Designing a minibinder against FliS

The target is the flagellar secretion chaperone FliS from Bacillota.

Target sequence: MLTGTPHQQNAALNQYRNTAVQTAAPEKLLLMLYDGAIRFLQQAIKAIESKKPNEAHQNIVKAQNIIVELTVTLNMDYPISHNLKSLYDFFFQHLVQANIKKDAKMIEDIVELLSDLRKTWEEAARIAKSQSHSGGAAGV

Starting binder: MSLKKAYELSEKGPNAYFEEFFKEHPEMREEFEKFLETYKKLPKEEKSSYAIKFLKFVKRKIKFSPEELLFFIAIFFSFLEEIENQ

All structures and outcomes here are computed, with each sequence change judged from a predicted interface rather than measured.

Q: In round 1, the parent, meaning the best design so far, is the starting binder. Its E11 rests on target P79, K56 forms a salt bridge with target D109, and F71 lies against target Y16 and I80. How would E11N+K56H+F71W fare?

A: Likely worse, so the parent stays. N11 keeps P79, but H56 only grazes D109 and E112, and the binder loses its packing against Y16. Giving up a positive charge beside acidic residues is a plausible cost, though the replacements are not tested separately.

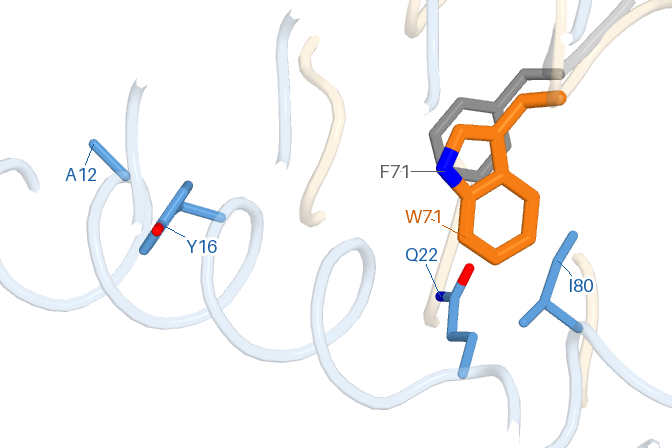
F71W near target Y16 and I80, with the old side chain gray, the new one orange and target residues blue. Dashes in these pictures mark polar contacts in a single prediction; a bond that most other predictions lack is treated as absent in the text.

Q: In helix 5, the binder's I75 brushes target N83, while S78 hydrogen-bonds to it. Is I75E+S78A an upgrade in round 2?

A: No, it is a predicted downgrade and is dropped. E75 takes over hydrogen bonding to N83 and A78 still touches it, but binder E45 loses its backbone hydrogen bond to target K101. A new polar contact need not mean a better interface.

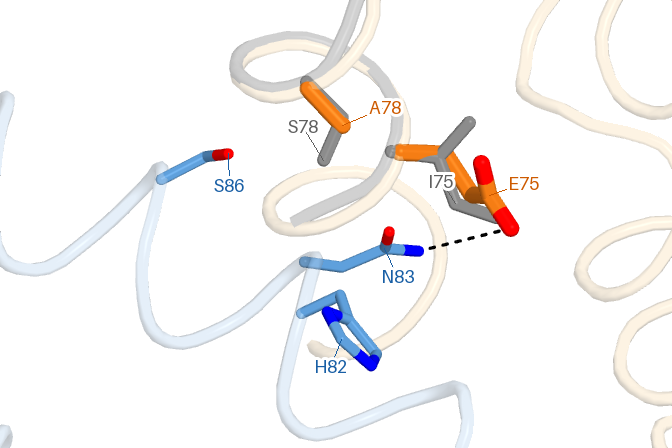
I75E+S78A beside target H82, N83 and S86.

Q: Also in helix 5, L70 sits among target Y16, L117, T120 and W121, and I73 meets target L87. What does L70M+I73Q do to binding in round 3?

A: It strengthens predicted binding, and this becomes the parent. M70 trades Y16 for L84 and keeps its other partners, while Q73 stays on L87. Binder E67 and F71 also stop resting on Y16. Flexible, unbranched side chains may fit this largely hydrophobic surface more easily, but neither replacement can claim the credit alone.

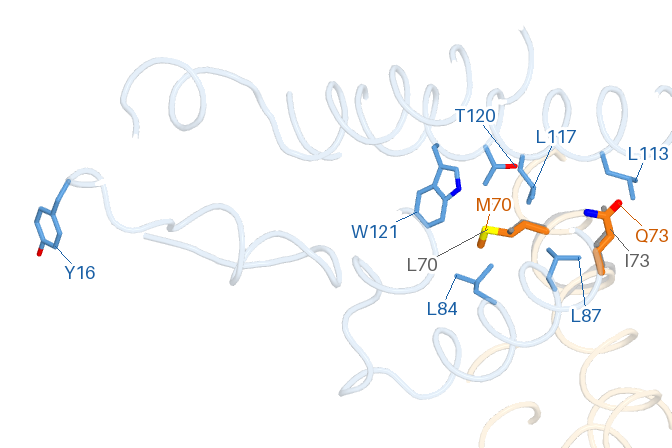
L70M+I73Q among target L84, L87, L117, T120 and W121.

Q: The parent's S49 skims target H94 and M106, and E81 hydrogen-bonds to target S86 near the like-charged D89. Is there any binding penalty from S49N+E81K in round 4?

A: None is predicted, and no bonus either, so the parent stays. N49 settles against M106. K81 forms a salt bridge with D89 but loses the S86 bond and approaches the target's positive K85, so gains and losses may cancel.

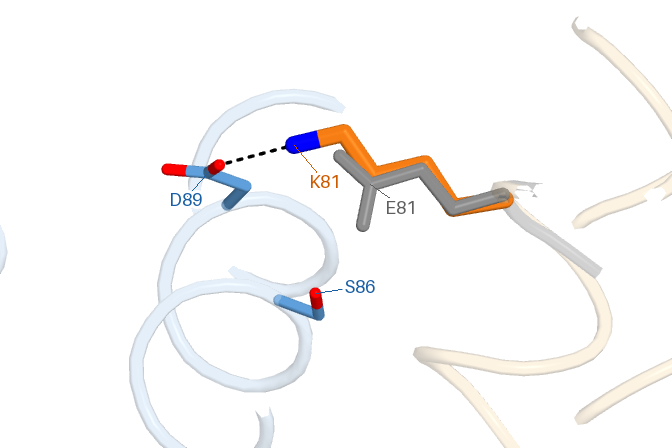
E81K with target S86 and D89.

Q: Binder L55, in helix 4, leans on target L113, with L69 on target D116 and Q73 on target L87. Is L55Q+L69Y+Q73R the better binder in round 5?

A: No, it is predicted to be far worse and is discarded. Q55 hardly reaches L113, and Y69 stays on D116. R73 leaves L87 and hydrogen-bonds to T120 and the L113 backbone. Binder K59 loses its salt bridges to target E112 and D116, and P66 its backbone bond to T120. Placing polar groups among the target's leucines probably costs more than the new bonds repay.

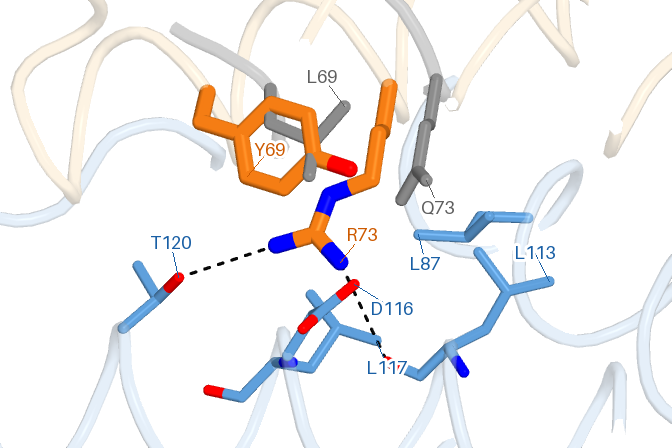
L69Y+Q73R near target L87, L113, D116 and T120.

Q: The parent's K56 pairs with target D109 and E112, E67 sits near the like-charged target E123, and L69 touches target D116. How would K56I+E67R+L69A fare in round 6?

A: Likely worse, and the parent stands. R67 reaches T120, but I56 forms no salt bridges, A69 falls out of contact, and binder K59 loses E112. Weaker pairing with the acidic patch may outweigh any relief of repulsion at 67.

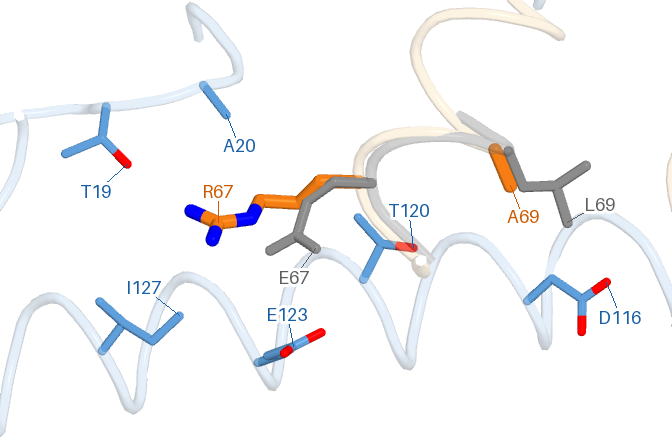
E67R+L69A near target D116, T120 and E123.

Q: Binder Q73 touches target L87, A74 faces target N83 and L84, and I75 just reaches N83. Is Q73M+A74F+I75V an upgrade in round 7?

A: No, it is a predicted sideways move and is not kept. M73 adds L113 and F74 adds I80 and L87, while V75 loses touch. Binder Y7 and M70 give up I80 and L84 respectively, so the larger side chains may be redistributing packing more than improving it.

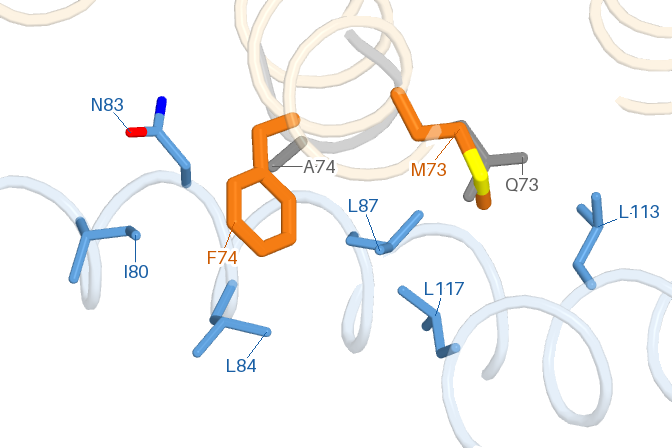
Q73M+A74F against target I80, L84, L87 and L113.

Q: The parent's E67 lies near target E123, F71 rests on target I80, and I75 skirts target N83. What does E67Y+F71R+I75A do in round 8?

A: Nothing notable; predicted binding holds steady, and the parent remains. Y67 meets T120, R71 keeps I80, and A75 still skirts N83. Arginine's long hydrocarbon stem may stand in for the ring at 71.

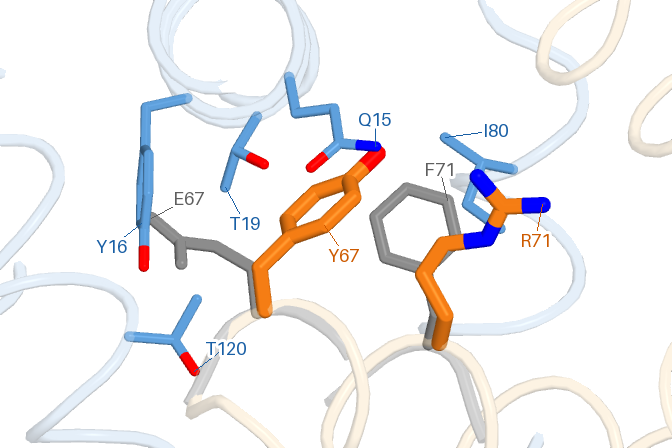
E67Y+F71R near target I80 and T120, with the old binder laid onto the new pose.

Q: Binder L9, in helix 1, has no lasting contact with the target, while F71 touches target I80. Does L9N+F71Y carry a binding penalty in round 9?

A: The prediction shows neither penalty nor bonus, so nothing is adopted. N9 stays off the interface and Y71 keeps I80, suggesting that the added hydroxyl matters little here.

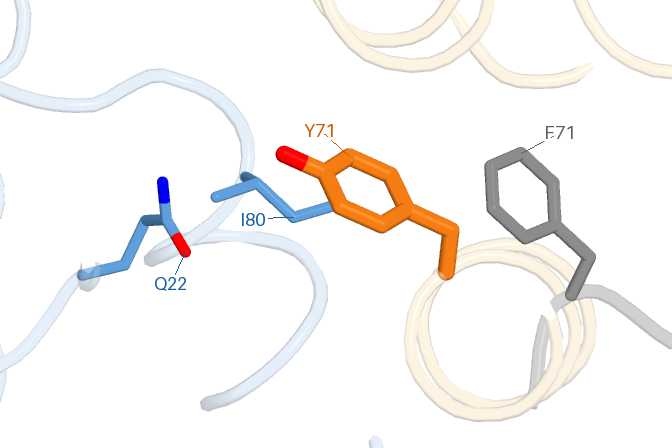
F71Y with target Q22 and I80.

Q: The parent's K56 bridges to target D109 and E112, A74 meets target N83 and L84, and F77 covers target L87 and F90. Is K56W+A74W+F77V the better binder in round 10?

A: No, it is predicted to be much worse and is set aside. W56 lies on E112 and L113, W74 spreads to Y16, I80, L87 and W121, and V77 touches S86, L87 and F90. Yet the salt bridges from 56 vanish, binder K59 loses E112, and L55 leaves L113. The added bulk apparently cannot replace the charge pairs and the aromatic ring at 77.

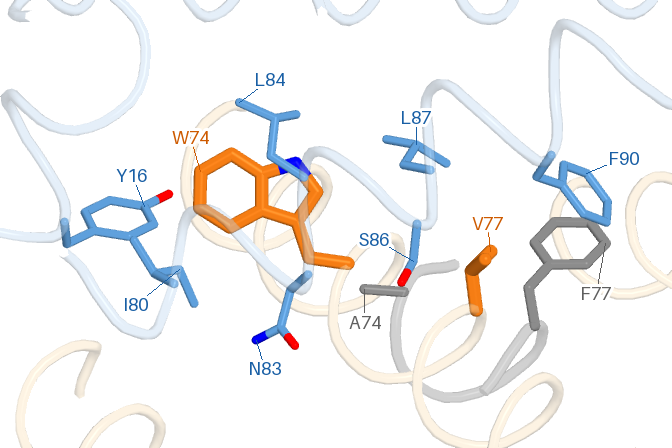
A74W+F77V among target I80, L84, L87 and F90.

Q: Binder E67 is close to target E123, and I75 makes only glancing contact with target N83. How would E67L+I75Y fare in round 11?

A: Likely on par with the parent, which stays. L67 touches target Q15, Y16 and T19, and Y75 lies against I80 and N83. These contacts bring no evident gain, perhaps because both positions are peripheral.

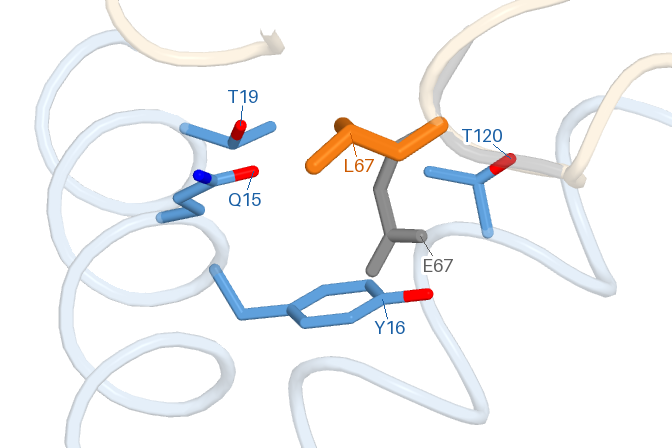
E67L near target Q15, Y16 and T19, with the old binder laid onto the new pose.

Q: The parent's A6 is off the interface, M70 nestles among target L84, L117, T120 and W121, and E81 bonds to target S86. Is A6L+M70L+E81K an upgrade in round 12?

A: No, the prediction is level, and it is not carried forward. L6 makes no stable contact, K81 again pairs with D89, and L70 keeps only T120 and W121. Binder L3 and E67 pick up target Y16, which may compensate. This cautions against crediting round 3 to methionine alone.

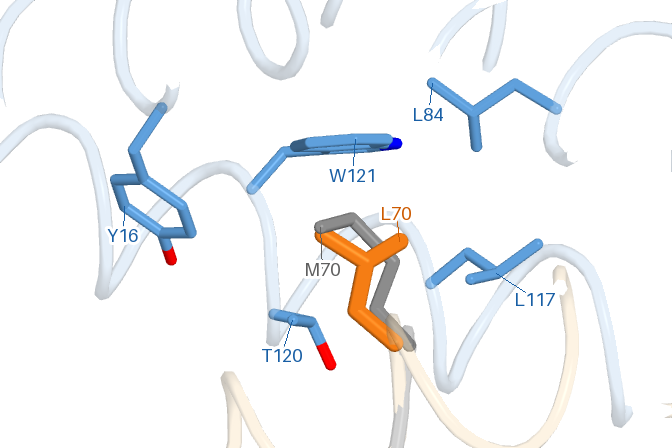
M70L near target L84, L117, T120 and W121, with the old binder laid onto the new pose.

Q: Binder Y7 touches target I80, S48 sits against target F90 and hydrogen-bonds to H94, and F77 lies over target L87 and F90. What does Y7F+S48D+F77L do in round 13?

A: It sharply weakens predicted binding and is rejected. F7 adds P79, D48 loses H94, and L77 keeps its partners, while binder L55 slips off target L113. A carboxylate beside the hydrophobic F90 may be costly. So may the loss of the ring at 77, which this round shares with round 10.

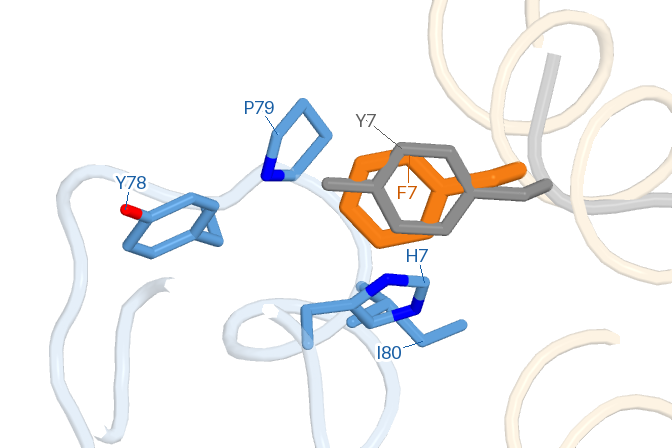
Y7F beside target Y78, P79 and I80.

Q: The parent's M70 contacts target L84, L117, T120 and W121, with Q73 on target L87. Is there a binding penalty from M70Y+Q73F in round 14?

A: Yes, one is predicted, so the parent holds. Y70 gains Y16 and a hydrogen bond to Q22 but loses W121, and F73 extends to L113, D116 and L117. Binder P66, A74 and S78 each give up a contact, suggesting that the rigid rings disturb the seating of helix 5.

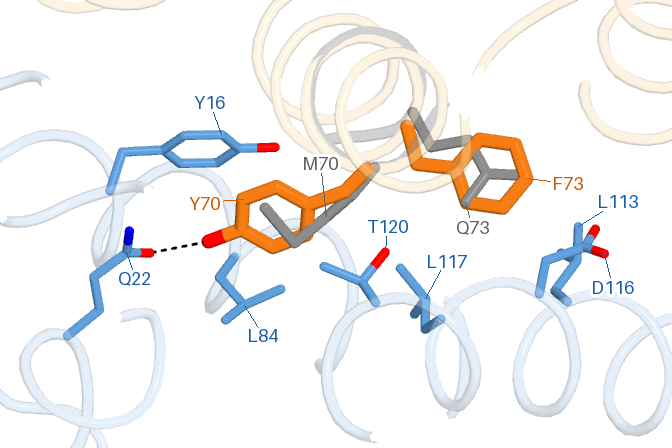
M70Y+Q73F among target Y16, Q22, L113 and L117, with the old binder laid onto the new pose.

Q: Binder S49 lightly touches target H94 and M106, and S78 hydrogen-bonds to target N83 and S86. Is S49N+S78A the better binder in round 15?

A: No, it is predicted to be comparable, and the parent stays. N49 meets M106, and A78 rests on N83 without either hydrogen bond. The serine seems dispensable here, which casts suspicion on I75E in round 2, although that round had a different parent.

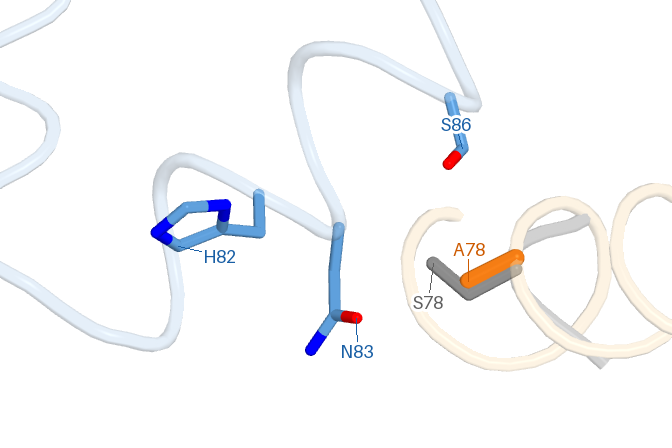
S78A with target H82, N83 and S86.

Q: The parent's S48 contacts target F90 and bonds to H94, E67 neighbors target E123, and Q73 touches target L87. How would S48G+E67L+Q73M fare in round 16?

A: Likely better, and it becomes the parent. G48 only skims F90 and H94, L67 rests on T120 without the charge repulsion, and M73 spans L87, L113 and L117. Methionine plausibly suits this leucine cluster. Still, E67L and Q73M each appeared in neutral rounds, so the gain may depend on G48 or on the combination.

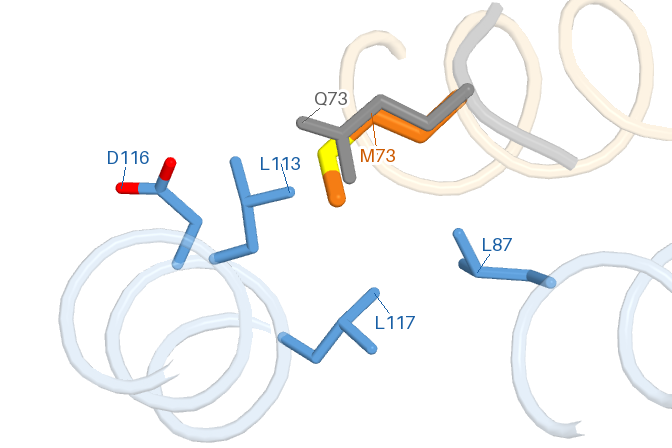
Q73M against target L87, L113 and L117.

Q: Binder E11 lies on target P79, M73 spans target L87, L113 and L117, and E81 bonds to target S86. Is E11L+M73V+E81I an upgrade in round 17?

A: No, it is a predicted downgrade and is not kept. L11 retains P79, I81 touches S86 without a hydrogen bond, and V73 reaches only L87. Valine is probably too short to cover the cluster, though the other replacements may contribute.

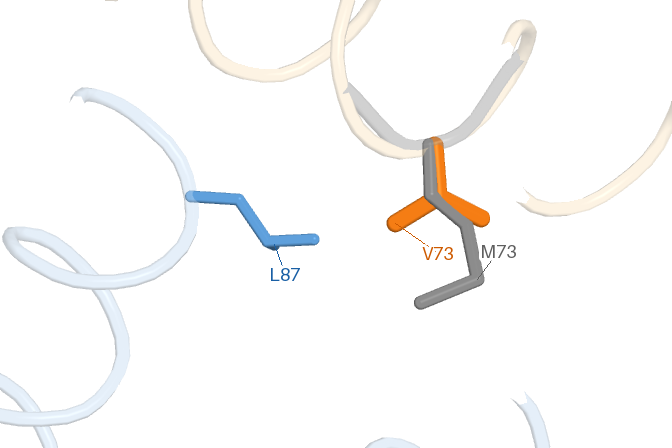
M73V beside target L87, with the old binder laid onto the new pose.

The best design overall comes from round 16 and carries S48G+E67L+L70M+I73M relative to the start. It is predicted to bind far better than the starting binder, with a confidently modelled interface.

Final binder: MSLKKAYELSEKGPNAYFEEFFKEHPEMREEFEKFLETYKKLPKEEKGSYAIKFLKFVKRKIKFSPLELMFFMAIFFSFLEEIENQ

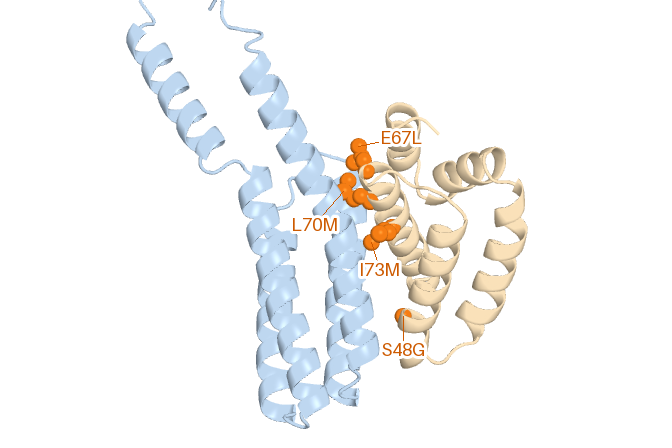
The final complex, with the target pale blue, the binder pale orange and side chains that differ from the start as orange spheres.

What does FliS want from a binder? The predictions favor a hydrophobic face across binder helices 4 and 5. Position 70 takes methionine or leucine against target T120 and W121, and position 73 suits a long, flexible, uncharged side chain, with methionine reaching target L87, L113 and L117. Binder F77 keeps an aromatic ring over target L87 and F90, while I52 and L55 cover L113. Alongside, binder K56 and K59 supply positive charge for target D109, E112 and D116, and P66 and L69 hold the area around target T120 and D116. Small, uncharged residues suit position 48, while 67, 71, 75, 78 and 81 each tolerate some variation.

Although the evidence comes from combined replacements, the predictions argue against removing the charge at 56, shrinking 77, placing rings at both 70 and 73, or putting tryptophan at 74. They also disfavor bringing charge onto the target's hydrophobic surface, as with aspartate at 48 or arginine at 73.